# Shaping a minibinder interface with a DUF4333 protein

The target is a DUF4333 domain-containing protein from Haloechinothrix.

Target sequence: MHRLRRGGCLVLGVLALSGCAGTAEDTVTAEHLEVSIVEALDPVEDGAVRGVDCQEDLRARFAEMTRCTARIGDERYDVKVLITSVEDGEAEFDIDREPTPKP

Starting minibinder: SLPKRNLTVTVTIRRGGKTVTETFNVALSDENMEELQDKVRELAKQGVDIELEAEEAEEASEEQERQFLRYVLRAPDELQ

Predicted structure:
Amino acid sequence: MHRLRRGGCLVLGVLALSGCAGTAEDTVTAEHLEVSIVEALDPVEDGAVRGVDCQEDLRARFAEMTRCTARIGDERYDVKVLITSVEDGEAEFDIDREPTPKP
Amino acid sequence: SLPKRNLTVTVTIRRGGKTVTETFNVALSDENMEELQDKVRELAKQGVDIELEAEEAEEASEEQERQFLRYVLRAPDELQ
Repeated sequence: MHRLRRGGCLVLGVLALSGCAGTAEDTVTAEHLEVSIVEALDPVEDGAVRGVDCQEDLRARFAEMTRCTARIGDERYDVKVLITSVEDGEAEFDIDREPTPKP
Repeated sequence: SLPKRNLTVTVTIRRGGKTVTETFNVALSDENMEELQDKVRELAKQGVDIELEAEEAEEASEEQERQFLRYVLRAPDELQ
């Protein structure tokens, strides 16, 4: 399971206050989810993750969930994302790639 | 936030005349349980009836906790 650290807030706090606090703590953007999914899957897939597409932002709250699509090699897979914990503005994700590729 | 308690949670899912039951050892706070009940109410609008029964337990398992959340929250996707 990959965890997002608040290290981004330290960097963003130096750069822009409005961009750091409001976006990172209350909502996980689709773009942020895409990065997190690549980070979780790429090591297990031997670097074969070519891209991830998430259609919507995810509220940073316990038990929120969404579904994304990952391109891995020549196949596309559904990827289910579930928030298992939110502590101190830090969300933990359960990232679960479906075993069967999409047609 | 409220402290988590070790619980044995029995999950009963009813949909389309089918009933399945599973038991999980999980750590949940009272707040987590309220959030789950809200989700269960939303799933009832989709025709999925979920009942959660909890008893005190000595242990919880992170793996069972993940399986529990998947079992409850992904029921509409899994039961088609």

All structures and binding outcomes described here come from computation, and none has been measured in an experiment.

## Side chains of helix 2

How does R66->W, in the binder's second helix, compare with the starting design?

Result: The mutant ranks far worse. Binder R66 lies against target D94 and forms a salt bridge with it. Tryptophan removes the charge and adds a rigid double ring, and either could explain why the binder can no longer be placed reliably.

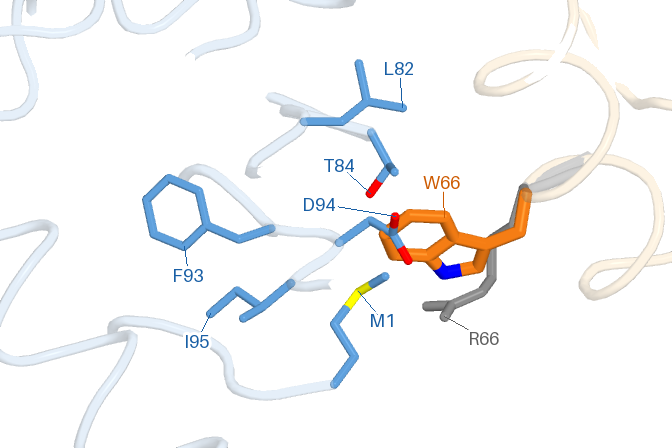
R66->W is overlaid on the earlier pose near target L82, T84 and D94, with the old side chain gray, the new one orange and target residues blue. Only one of the repeated predictions is pictured each time, with dashes for its possible hydrogen bonds; some don't hold up in repeat predictions, and the text doesn't count them.

What does L69->F do, a turn further along?

Result: Predicted binding is sharply reduced. Binder L69 rests against target F62 and T84, whereas the mutant has no dependable bound arrangement. Phenylalanine is also hydrophobic, so its size or shape is the likely problem.

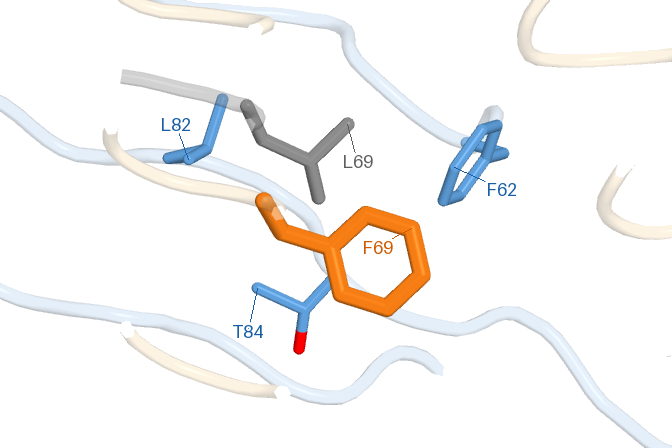
L69->F is shown with target F62, L82 and T84.

How does R66->Y fare?

Result: It scores far below the start, which remains the running best. Tyrosine cannot reproduce the salt bridge to target D94, and the binder's placement becomes uncertain. Both aromatic replacements suggest that this position prefers a flexible, positive side chain.

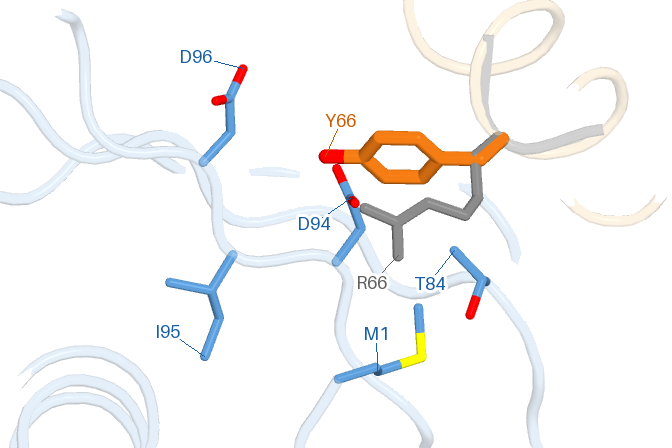
R66->Y is overlaid on the earlier pose near target T84, D94 and D96.

What follows from R74->F, toward the end of helix 2?

Result: Predicted binding is improved, and this mutant becomes the running best. Binder R74 touches target K80 and forms salt bridges with D94 and D96. In a shifted pose, F74 instead lies against target M65, R67, K80 and L82. Methionine, leucine and the carbon stems of the basic residues plausibly make a good seat for a ring. The gain comes despite the lost bridges and a new like-charge approach between binder D77 and target E98.

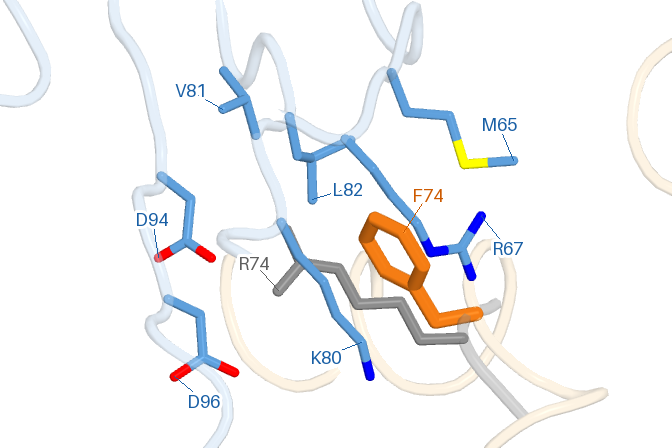
R74->F is shown with target M65, R67, K80, L82, D94 and D96.

## Across the two helices

With F74 carried forward, what is the effect of L36->F in helix 1?

Result: The change is predicted to be severely damaging. Either side chain contacts target F62, but the binder shifts. Its E78 replaces D77 as the salt-bridge partner of target K80, and D77 leaves target E98. The larger ring may force a poorer overall fit even though the local contact survives.

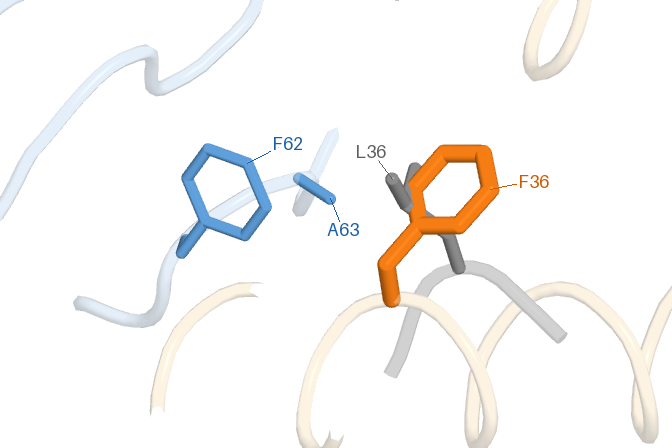
L36->F is shown with target F62 and A63.

How does L69->I, an exchange of isomers in helix 2, rank?

Result: It ranks far worse. In the running best, binder L69 meets target F62, L82 and T84; with isoleucine, no trustworthy pose emerges. The two are equal in size, so branching next to the backbone may spoil the fit.

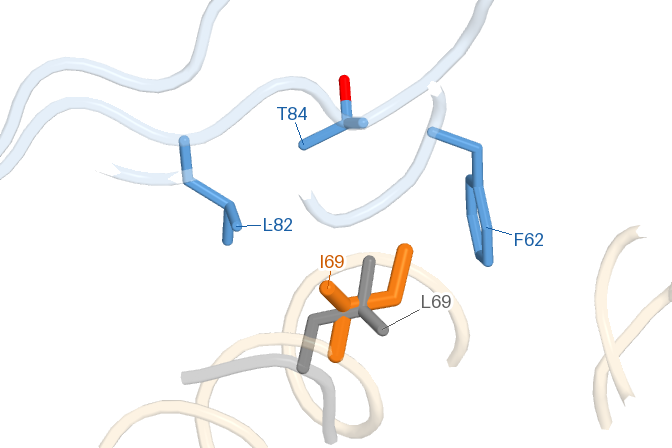
L69->I is shown with target F62, L82 and T84.

What happens with D30->P in helix 1?

Result: Predicted binding is essentially unchanged, and the change is not kept. Neither residue holds a lasting contact with the target. The pose moves and separates binder D77 from target E98, without evident benefit.

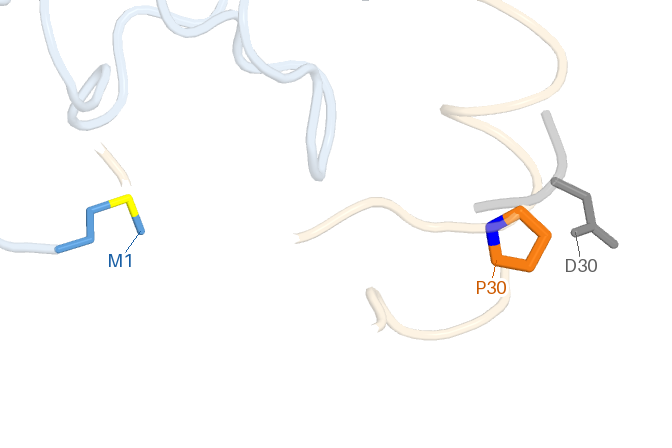
D30->P is shown with target M1.

Where does Q64->W, in helix 2, place the design?

Result: It scores below the running best. The pose shifts, but neither glutamine nor tryptophan consistently reaches the target, so the contacts do not explain the decline.

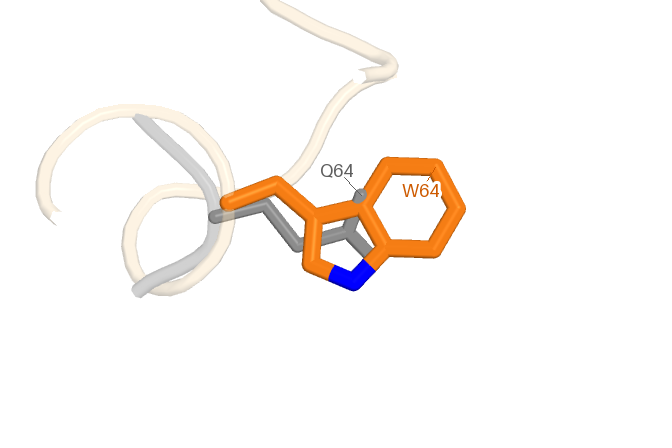
Q64->W is shown with no target residue close enough to draw.

What does E35->A do in helix 1?

Result: The change is predicted to be advantageous and joins F74 in the running best. Binder E35 leans on target F62, while alanine only grazes that ring, and the pose adjusts. Removing a charged group from beside a hydrophobic surface may be worth more than the contact given up.

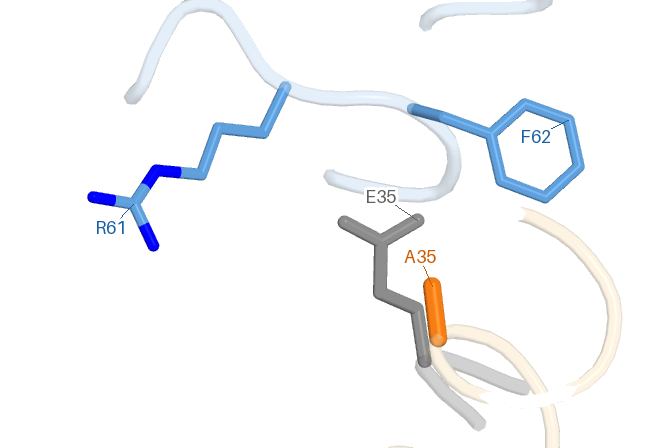
E35->A is shown with target R61 and F62.

How does L69->A fare in helix 2?

Result: Predicted binding is greatly reduced, and the complex cannot be modelled with confidence. A methyl group is probably too short to fill the space that leucine occupies among target F62, L82 and T84.

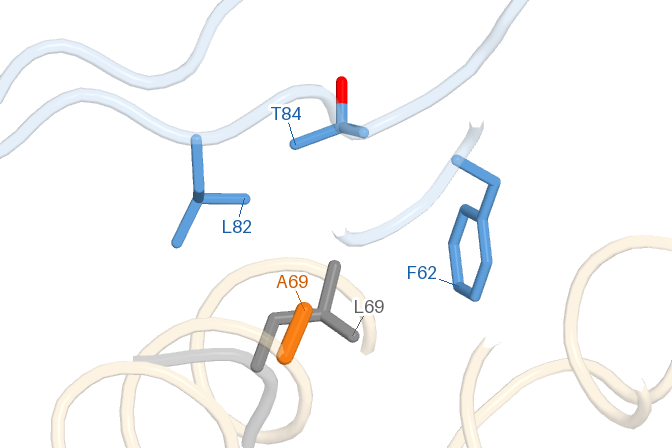
L69->A is overlaid on the earlier pose beside target F62, L82 and T84.

And what of L69->Y?

Result: This mutant scores far below the running best. Leucine's contacts with target F62, L82 and T84 give way to an uncertain placement. With phenylalanine, isoleucine, alanine and tyrosine all ranking poorly, the site appears to select for both size and shape.

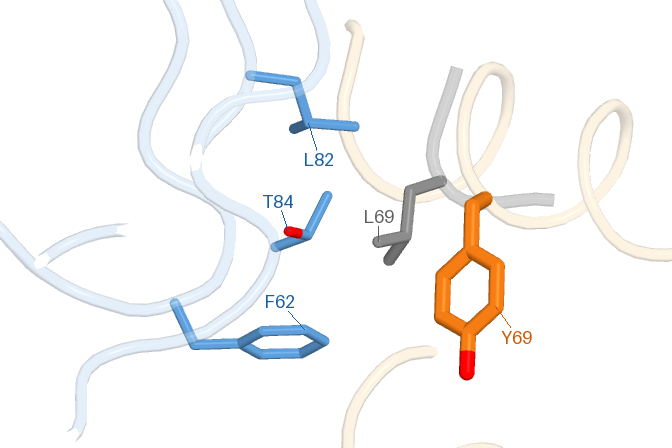
L69->Y is shown with target F62, L82 and T84.

## The helices and the strands

What comes of reversing a charge in helix 1 with R41->D?

Result: The change is predicted to be tolerated, ranking about level with the running best, and is not adopted. Although the pose shifts, neither side chain has a steady partner on the target, which may be why the charge matters little.

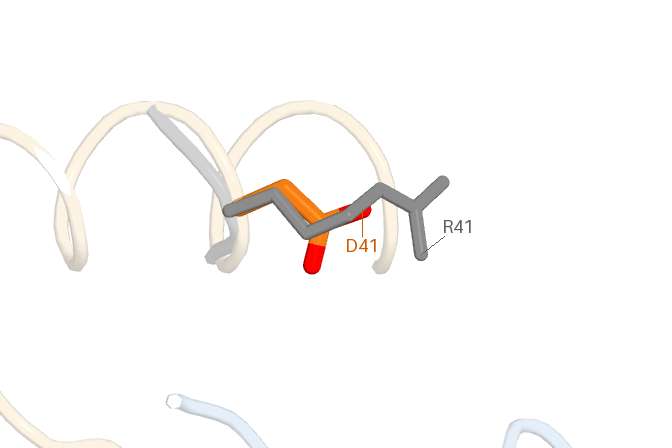
R41->D is shown with the old binder overlaid on the new pose and no target residue near enough to draw.

How does A54->E, in strand 3, compare?

Result: It ranks about the same, and the running best stands. Neither alanine nor glutamate engages the target persistently, so the added charge presumably has little to act on.

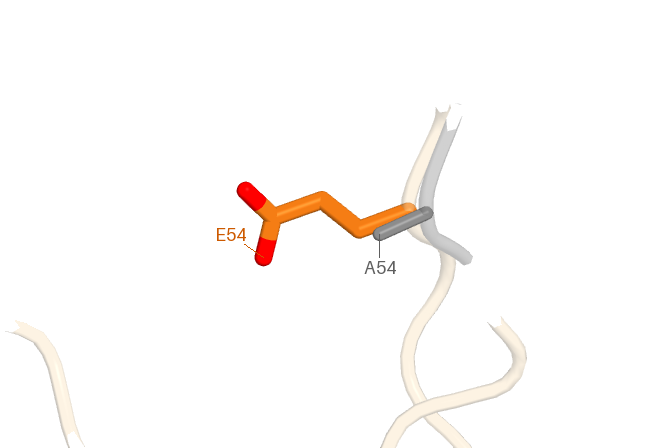
A54->E is shown with no target residue within drawing range.

What is the effect of F74->L in helix 2?

Result: It is predicted to be highly damaging. Binder F74 spans target M65, R67, K80 and L82, but the leucine mutant finds no convincing pose. Hydrophobicity alone seems insufficient here, and the ring's reach and flat face probably matter.

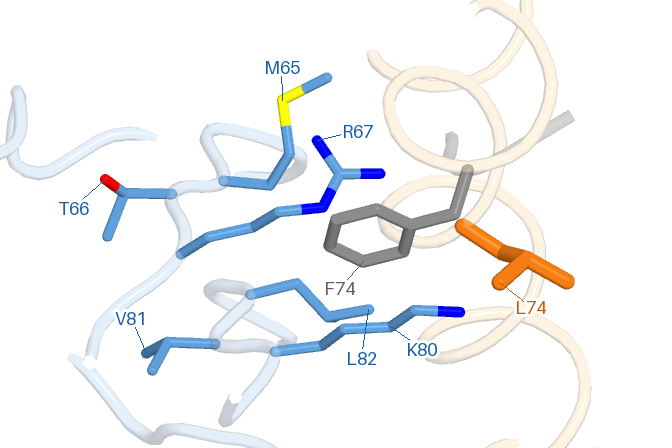
F74->L is overlaid on the earlier pose near target M65, R67, K80 and L82.

How does L28->V + N32->S + R66->K, spread over strand 2 and both helices, perform?

Result: The mutant ranks worse and is set aside. Binder L28 brushes target F62, and the shorter valine loses that touch. Binder S32 retains asparagine's contact with F62, and K66 retains arginine's with target D94. Shorter side chains may fit less snugly, but the decline cannot be assigned to any one change.

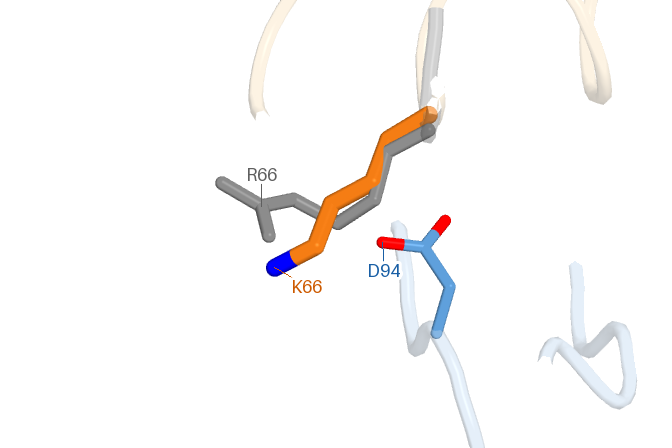
R66->K is shown with target D94.

What does R41->D + A54->M + E65->L do, across helix 1, strand 3 and helix 2?

Result: It scores above the running best, and all three changes are kept. Binder positions 41 and 54 make no steady target contact before or after. Binder E65 makes none either, but L65 settles against target F62.

Elsewhere, binder L28 now rests on target F62, while binder A35 contacts target R61 and binder D38 forms a salt bridge with it. Binder F74 loses its contact with target R67, and binder D77 loses both its bridge to target K80 and its closeness to E98. Added hydrophobic cover for F62 is a plausible explanation, especially as R41->D alone is neutral, but no mutant separates E65->L from its companions.

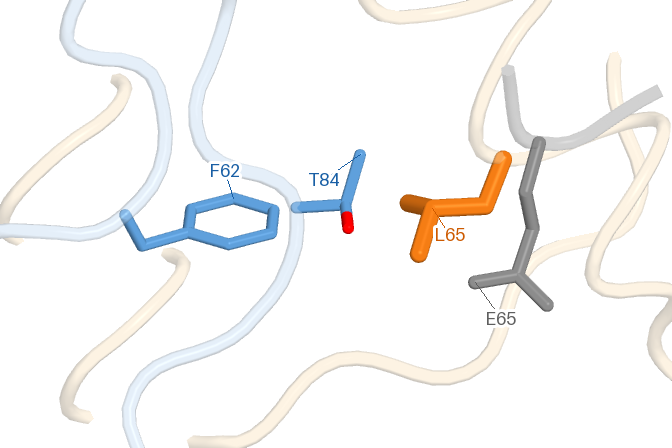
E65->L is shown with target F62 and T84.

## The whole interface

The best design overall carries E35->A + R41->D + A54->M + E65->L + R74->F. It ranks far better than the start, and its interface is predicted with confidence.

Final sequence: SLPKRNLTVTVTIRRGGKTVTETFNVALSDENMEALQDKVDELAKQGVDIELEMEEAEEASEEQLRQFLRYVLFAPDELQ

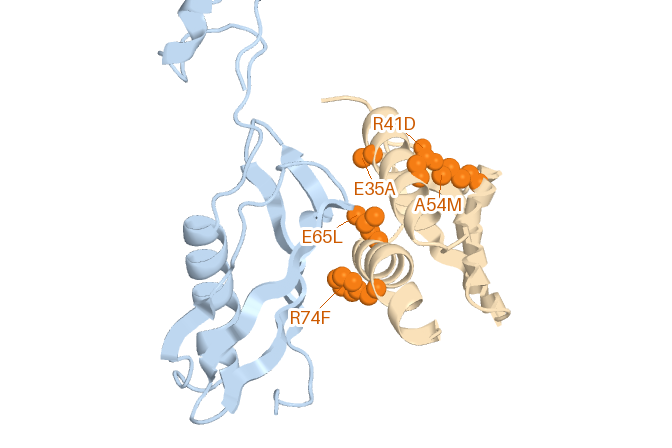
The final complex shows the target in pale blue and the binder in pale orange, with side chains that differ from the start as orange spheres.

The predictions favor a binder that surrounds target F62, a loop residue, with mostly nonpolar side chains. Binder L28, N32, A35, L36, L65 and L69 all meet it. On the neighboring target strands, binder L69, L73 and F74 together cover A63, M65, K80, L82 and T84. The clearest preferences are leucine at binder position 69, phenylalanine at 74 and leucine over phenylalanine at 36. Alanine is also favored over glutamate at 35.

Around this patch, the best model pairs opposite charges: binder D38 with target R61, binder K39 with target E64, binder R70 with target D94, and binder D77 with target R67. None of these pairs is tested directly. Binder R66 also lies against target D94, where a long, positive side chain appears suitable.

The predictions argue against aromatic rings at binder positions 36, 66 and 69, tryptophan at 64, isoleucine or alanine at 69, and leucine at 74. They favor hydrophobic side chains shaped to each site, bordered by complementary charges.